Engineer: The target is an aminotransferase from the Terrabacteria group, possibly just one domain of it: MRYLRDKAHTLEIMKLHADILAPKFNVVSQWLNRELKSLGIAHWNDPSGGYFVSLYVLPGTAKRVWQLCKQAGVVLTGAGATYPYRNDPTDSNLRIAPSLPPVEELEKAMEVLTTSVKLAALEKLMQE

The starting nanobody, numbered sequentially along its chain, is: EVQLVESGGGLVQAGGSLRLSCVASGIIIDKHSIAWYRQPPGNERDWVATIHGDDIDYADSVKGRFTVSRDNAKNTLYLQMNSLEPEDTATYYCWDRNRIIWGQGTLVTVSS

This is the structural model for those sequences.
């Protein structure tokens, strides 16, 4: 009985988290599609059951994007992490966890993120 | 000079298969992150798949139907497209993400 109650309570909490996060995932998807989709400098899939979006940027630029975001007051889940305990040897992966503040703050964060991805890509191009 | 040249496009019936090639010169293809993109008529380019080293990522819309492979001896990337649908109609491009260079594209038309 206690096990079944705890499991049912856990599932209810997970559903509530999903309901809260869905509008935030929509904001993330809209910004990524609008700003990055056609440029070829990043790719991603929409999450099907996770709490985050994995964003893949140009090789060698993920840490730079993270640094640019941090300088502007936006903290992403650490560069090089895609899921627990995996190294990112290509320096190309960032996690977007929409546990960020209200939707309005998420909009500003996505503006900073997408701008930072573009800037890091330009910096890489200028170094080639 | 770096060049990427796509080939293998054509007309195919829905449910059919097609293999595209991307031949690279001026780079060593297995040392770069190379992507396939496609541009449906009148639309923006969409990401299809990316290969870097042994890691391959696919867009959800093609996962399970498309397969990327590489022949390092021929400096060539392949896109095997199975279970094609009319929505797969597009010009397909390969894209060197390290050098930021596109190929010229190859047209795939899937008829119903």
């Amino acid at each position: 009985m206690r096990y079944l109650r705890d499991k049912a309570h856990t599932l209810e909490i997970m559903k509530l988290h999903a309901d809260i996060l869905a509008p935030k995932f929509n904001v993330v998807s809209q910004w990524l599609n609008r700003e990055l989709k056609s440029l070829g400098i990043a790719h991603w899939n929409d999450p099907s059951g996770g709490y985050f979006v994995s964003l893949y940027v140009l090789p060698g630029t993920a840490k730079r994007v993270w640094q640019l975001c941090k300088q502007a007051g936006v903290v992403l889940t650490g560069a090089g992490a895609t899921y627990p305990y995996r190294n990112d040897p290509t320096d190309s992966n960032l996690r977007i966890a929409p546990s960020l503040p209200p939707v309005e703050e998420l909009e500003k964060a996505m503006e900073v993120l997408t701008t930072s991805v573009k800037l890091a890509a330009l910096e890489k191009l200028m170094q080639e | 000079e770096v060049q990427l040249v796509e080939s293998g496009g054509g007309l195919v019936q829905a449910g059919g298969s097609l293999r595209l090639s991307c031949v690279a010169s001026g780079i060593i293809i297995d040392k770069h992150s190379i992507a396939w993109y496609r541009q449906p008529p009148g639309n923006e380019r969409d990401w299809v798949a990316t290969i870097h080293g042994d890691d391959i990522d696919y867009a959800d819309s093609v996962k399970g139907r498309f397969t990327v492979s590489r022949d390092n001896a021929k400096n060539t990337l392949y896109l095997q497209m199975n279970s094609l649908e009319p929505e797969d109609t597009a010009t397909y491009y390969c894209w060197d993400r390290n050098r930021i260079i596109w190929g010229q594209g190859t047209l795939v038309t899937v008829s119903s």

Analyst: All structures and binding changes here are computed by a model, not measured.

Engineer: The first trial combines H52E, A59L and R97S. In the binder's CDR2, H52 rests against target T90 and A59 grazes target N45. In CDR3, R97 hydrogen-bonds to the backbone of target V57 and lies against P59. I only have budget for variants that improve binding. Does this qualify?

Analyst: It doesn't; predicted binding goes down. The model cannot place the variant reliably, and no substitution can be singled out.

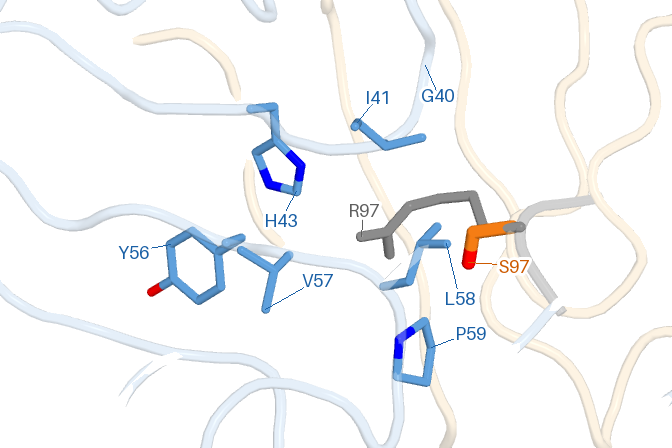
R97S near target V57, L58 and P59, with the old side chain gray, the new one orange and target residues blue. Dashes in these pictures mark polar contacts in a single prediction; the text follows the consensus of the predictions, so the two can differ.

Engineer: CDR3's I100 sits against target L58 and L125. Would swapping the working design for the I100A variant improve our hit?

Analyst: No, it's a predicted setback, with an uncertain pose. Alanine is probably too short to fill the hydrophobic space by those leucines.

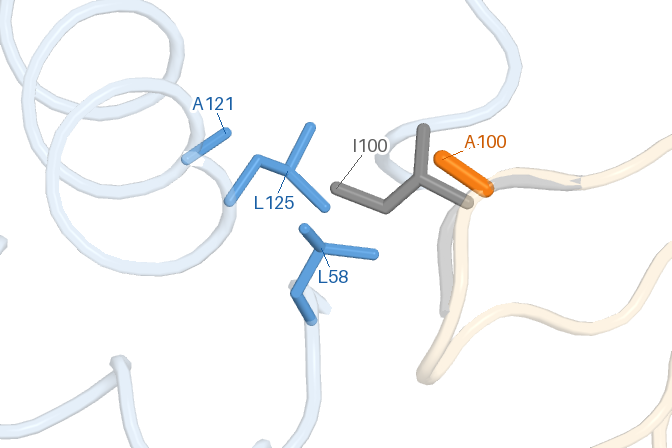
I100A with target L58, A121 and L125.

Engineer: Take H52P, D57Y and I100T. Besides the H52 and I100 contacts, CDR2's D57 brushes target H43 and Y56. Would this hurt the binder's grip?

Analyst: Yes, it should weaken binding, and no dependable pose emerges. A smaller, more polar residue at 100 may suit the leucines poorly, but either CDR2 substitution could contribute.

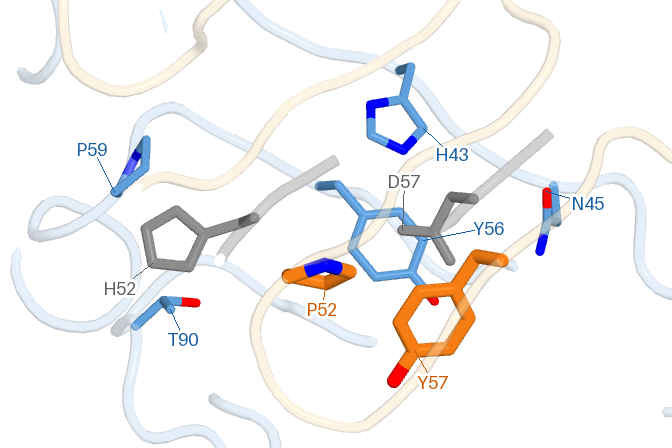
D57Y and H52P near target H43, Y56 and T90.

Engineer: CDR3's R99 only just reaches target E128. What would you anticipate from R99S?

Analyst: A predicted decline, with the placement in doubt. Serine gives up both length and positive charge, so attraction to that glutamate may matter despite the faint contact.

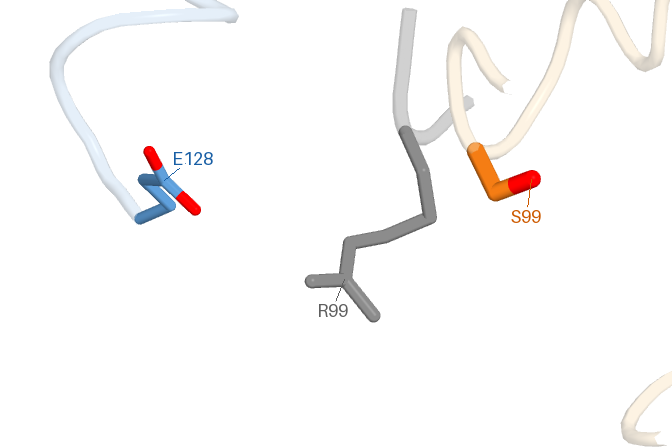
R99S beside target E128.

Engineer: CDR1's S33 lightly touches target P59. Would you expect S33A to help engagement?

Analyst: No, it should hinder it, and the model finds no convincing pose. Only a hydroxyl is lost, and that light contact doesn't explain the result.

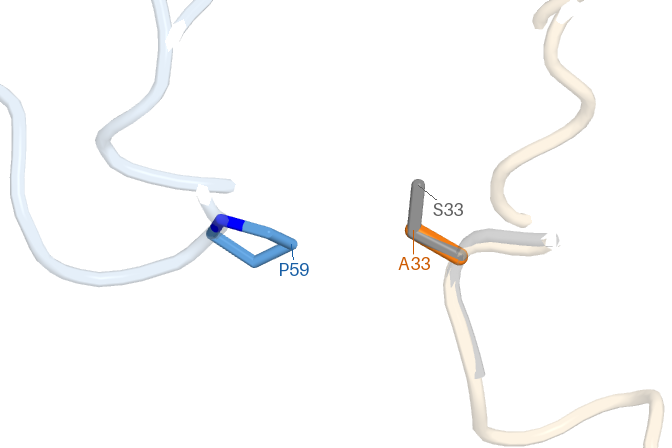
S33A by target P59, with the variant laid onto the earlier pose.

Engineer: Consider D57S, A59P and W95R. Binder D57 and A59 are marginal contacts, while CDR3's W95 lies against target G40 and hydrogen-bonds to its backbone. Does this earn a place in my budget?

Analyst: It doesn't; computed binding falls and the pose is unreliable. Arginine may cover the exposed glycine less well than a flat ring, or proline may strain CDR2. The trial can't separate these.

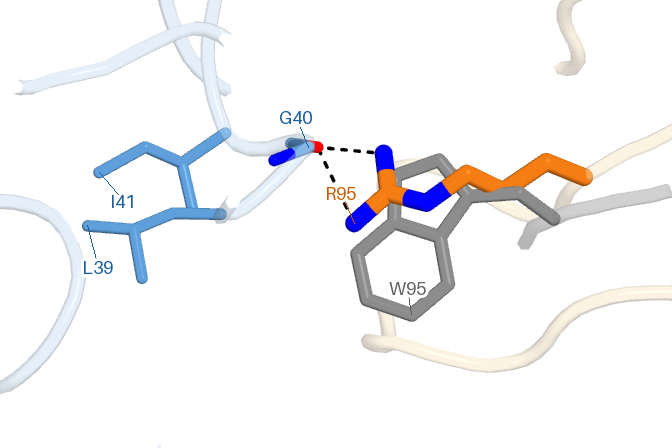
W95R with target L39, G40 and I41.

Engineer: S33L and D57L put leucines where the binder skims target P59, H43 and Y56. Would that improve on the working design?

Analyst: No, a setback is predicted, without a trustworthy pose. Added hydrophobic bulk brings no apparent benefit, though either site could be responsible.

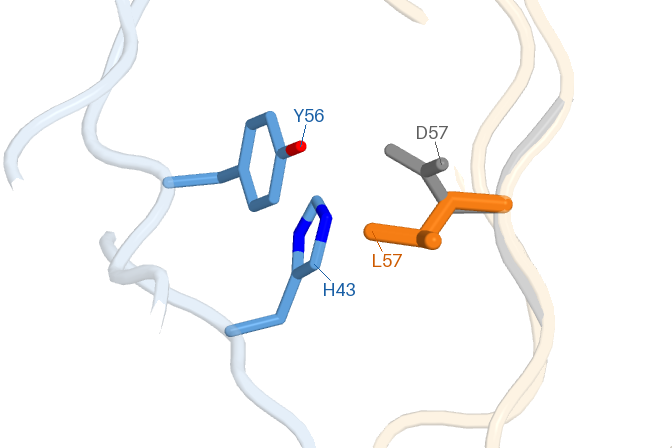
D57L near target H43 and Y56, with the variant overlaid on the earlier pose.

Engineer: R99E reverses the charge of the arginine that grazes target E128. Would it hurt the grip?

Analyst: Yes, predicted binding weakens and the pose is uncertain. The glutamates probably repel each other. Together with R99S, this suggests position 99 favors a positive charge.

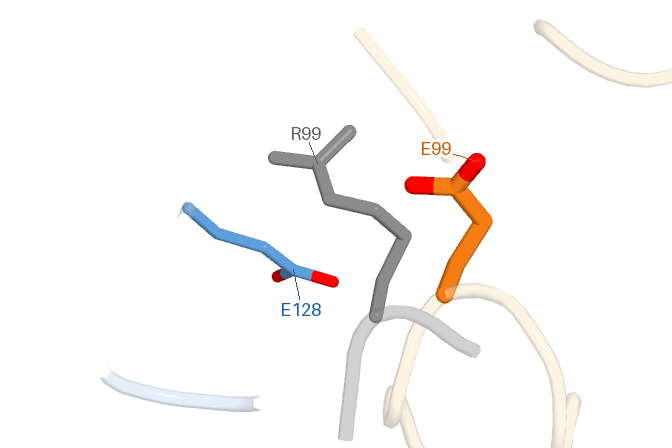
R99E next to target E128.

Engineer: What would you anticipate from S33N with R99K? The old residues make light contact with target P59 and E128, respectively.

Analyst: A predicted improvement, so this becomes the working design. N33 sits more fully against P59, while K99 keeps the positive charge and a faint touch on E128. The closer fit may help, but neither substitution is isolated.

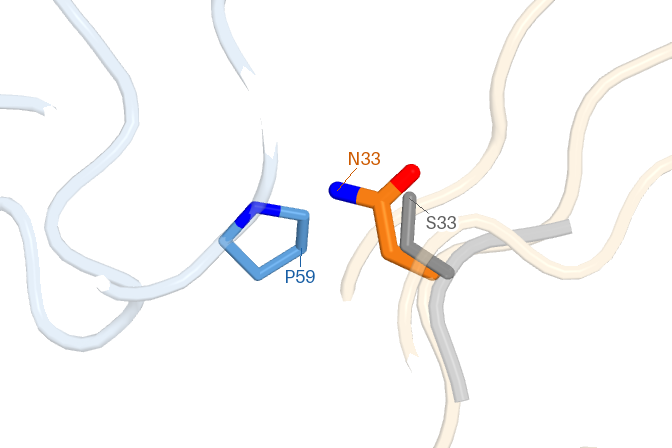
S33N beside target P59.

Engineer: CDR2's Y58 hydrogen-bonds through its backbone to target N45, and binder W95 covers and bonds to target G40. Should Y58L with W95F help engagement?

Analyst: No, predicted engagement is about the same, and the working design stays. L58 in the binder keeps the backbone bond, which needs no particular side chain. F95 loses its hydrogen bond but still covers G40, suggesting the aromatic face matters more.

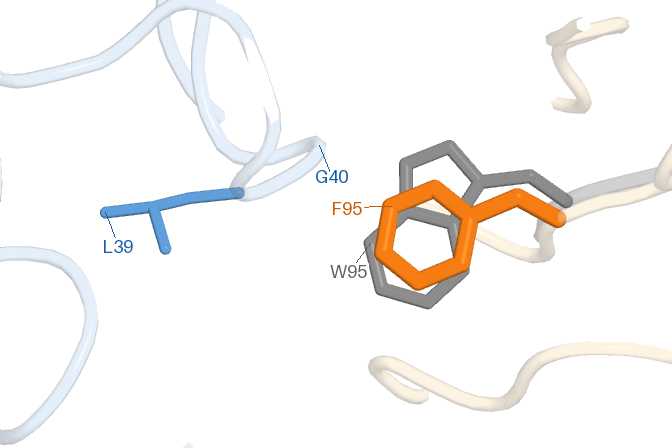
W95F with target L39 and G40.

Engineer: Next come H52F, A59I and N98D. Binder H52 now has no steady contact, A59 grazes target N45, and CDR3's N98 brushes target P59, K124 and E128. Does this qualify for the budget?

Analyst: It doesn't; predicted binding drops sharply, and the model can't settle on a pose. An aspartate near E128 or extra bulk in CDR2 might be unfavorable, but such weak contacts leave the cause open.

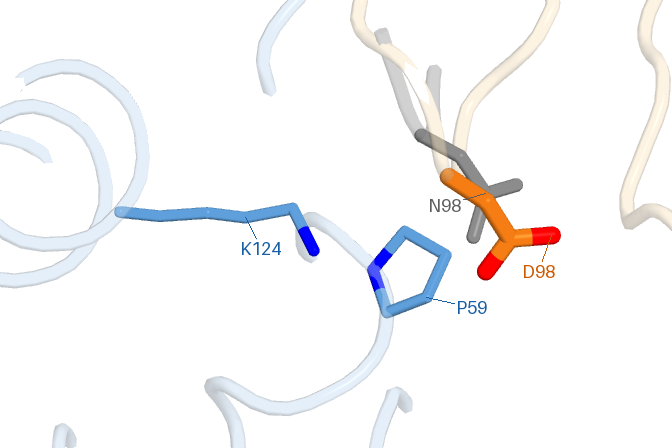
N98D near target P59 and K124.

Engineer: Binder R97 now hydrogen-bonds to the backbones of target G40 and V57 and leans on L58, while K99 just reaches E128. Would swapping in R97T and K99Y improve our hit?

Analyst: No, it's a large predicted setback with no credible pose. Losing the charge at 99 fits the earlier declines, though the short threonine may share the blame.

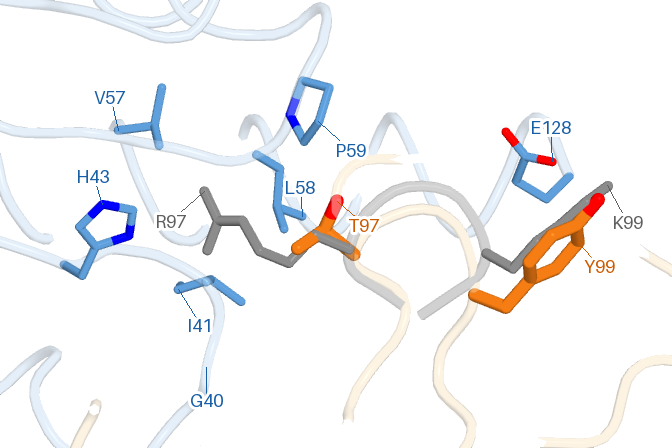
R97T and K99Y near target G40, V57, L58 and E128, with the variant superimposed on the earlier pose.

Engineer: Y58L and R97N alter the binder's backbone partner for target N45 and the arginine reaching G40, V57 and L58. Would they hurt the grip?

Analyst: Yes, predicted binding is far weaker and the placement is doubtful. Y58L was tolerated alongside W95F, so suspicion falls on R97N, although it isn't tested alone.

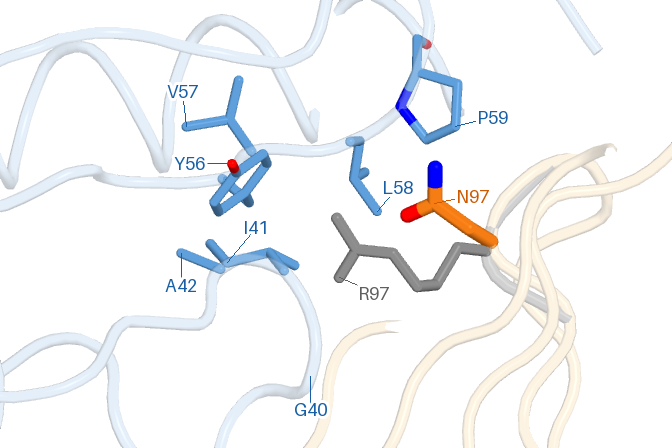
R97N near target G40, V57 and L58, with the variant laid onto the earlier pose.

Engineer: And R97E alone, replacing that same arginine with its bonds to the target backbone? What would you anticipate?

Analyst: A large predicted improvement, making this the working design. E97 lacks those bonds but nestles against target L58 and P59. Elsewhere, binder D57 gains a hydrogen bond to target H43, and I100 gains contact with K124. So the arginine's bonds are dispensable. Glutamate may let the loop seat better while offering more reach than serine, threonine or asparagine, though the contacts show no direct role for its charge.

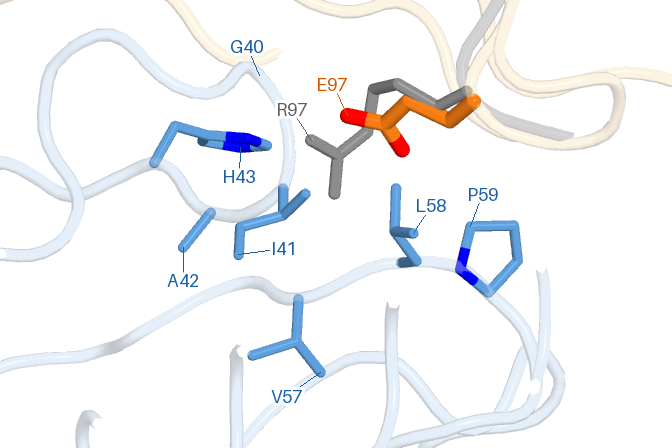
R97E with target G40, V57, L58 and P59.

Engineer: Binder N33 rests against target P59, CDR2's T50 lies against H43, and K99 now forms a salt bridge with E128. Would you expect N33D, T50V and K99L to help?

Analyst: No, they should hinder engagement severely, and the pose is unresolved. Leucine cannot make the salt bridge, a plausible cost, but the other substitutions may also matter.

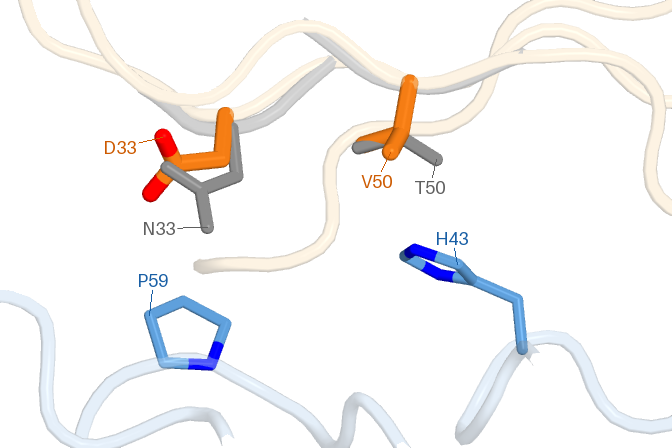
N33D and T50V by target P59 and H43, with the variant overlaid on the earlier pose.

Engineer: I29L, N33S and I34M are all in CDR1. Of the old residues, only N33 has a steady contact, with target P59. Does this qualify for the budget?

Analyst: It qualifies; predicted binding goes up, and all three carry forward. The restored S33 only grazes P59, and L29 and M34 make no steady contact. The contacts don't explain the gain, which might come from loop shape. Asparagine at 33 evidently isn't required.

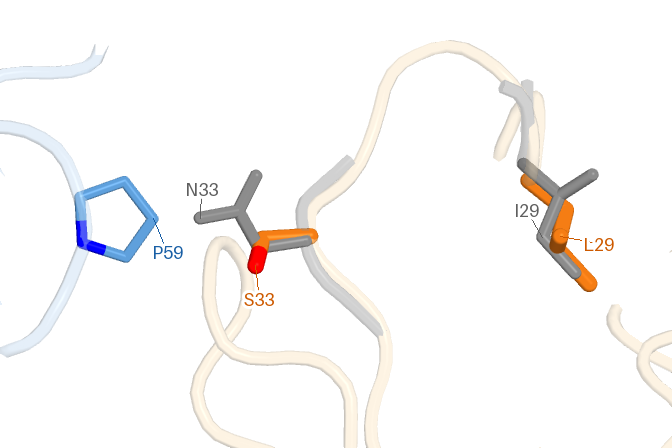
N33S and I29L, with target P59.

Engineer: Binder S33 skims target P59, and I100 fits against L58, K124 and L125. Would S33L with I100L improve on the working design?

Analyst: No, it's a major predicted setback, with no reliable placement. Leucine keeps the hydrophobicity at 100 but branches differently, which could spoil the fit. However, S33L also appeared in an earlier decline and could be the cause.

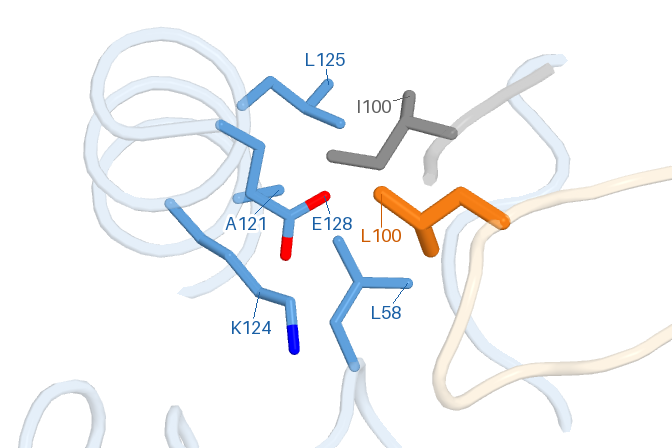
I100L among target L58, K124 and L125.

Engineer: Would D57E, N98K and I100S hurt the grip? Binder D57 now only brushes target H43 and Y56, N98 grazes P59, K124 and E128, and I100 holds the same patch.

Analyst: Yes, predicted binding weakens greatly and the pose is unclear. Serine likely leaves the hydrophobic patch uncovered, echoing I100A, though the other substitutions can't be cleared.

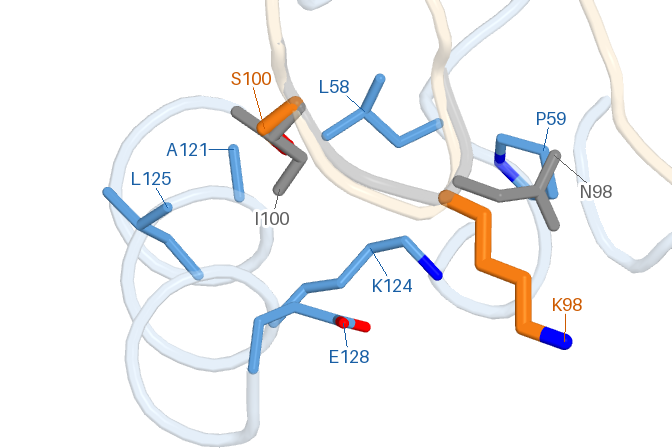
I100S and N98K near target L58, K124, L125 and E128, with the variant superimposed on the earlier pose.

Engineer: Binder A59 lightly touches target N45. What would you anticipate from A59Y?

Analyst: Essentially no predicted change, so the working design stays. Tyrosine merely skims target W44 and N45, suggesting there is room for a ring but little to gain.

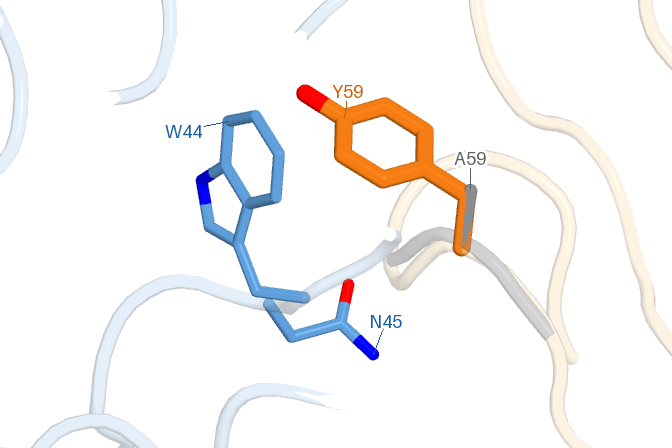
A59Y beside target W44 and N45.

Engineer: Which design comes out best overall?

Analyst: The one carrying I29L, I34M, R97E and R99K. Its predicted binding is far better than the start's, and its modelled interface is confident: EVQLVESGGGLVQAGGSLRLSCVASGIILDKHSMAWYRQPPGNERDWVATIHGDDIDYADSVKGRFTVSRDNAKNTLYLQMNSLEPEDTATYYCWDENKIIWGQGTLVTVSS

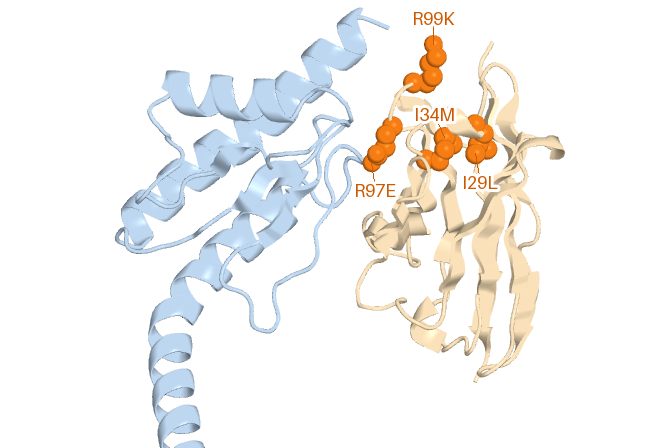
The final complex, with the target pale blue, the binder pale orange and side chains that differ from the start as orange spheres.

Engineer: What does this target want from a binder?

Analyst: In CDR3, the predictions favor glutamate at 97 against target L58 and P59, a positive side chain at 99 for E128, and isoleucine at 100 against L58, K124 and L125. They also favor an aromatic residue at 95, covering target G40 alongside framework Y37 and W102.

The rest of the modelled interface pairs binder D46 with target K37 in a salt bridge, E44 with S38, W47 and T50 with H43, and H52 with T90. Binder Y58 and D60 make backbone hydrogen bonds to target N45. Most of these positions are never varied, so their preferences remain open. In CDR1, the favored combination is L29, S33 and M34, for reasons the contacts don't reveal.

The predictions argue most directly against shrinking 100, removing or reversing the charge at 99, and alanine at 33. Short polar residues at 97, leucine at 33 and replacements for D57 also fare poorly, but only in combinations, so those warnings are less certain.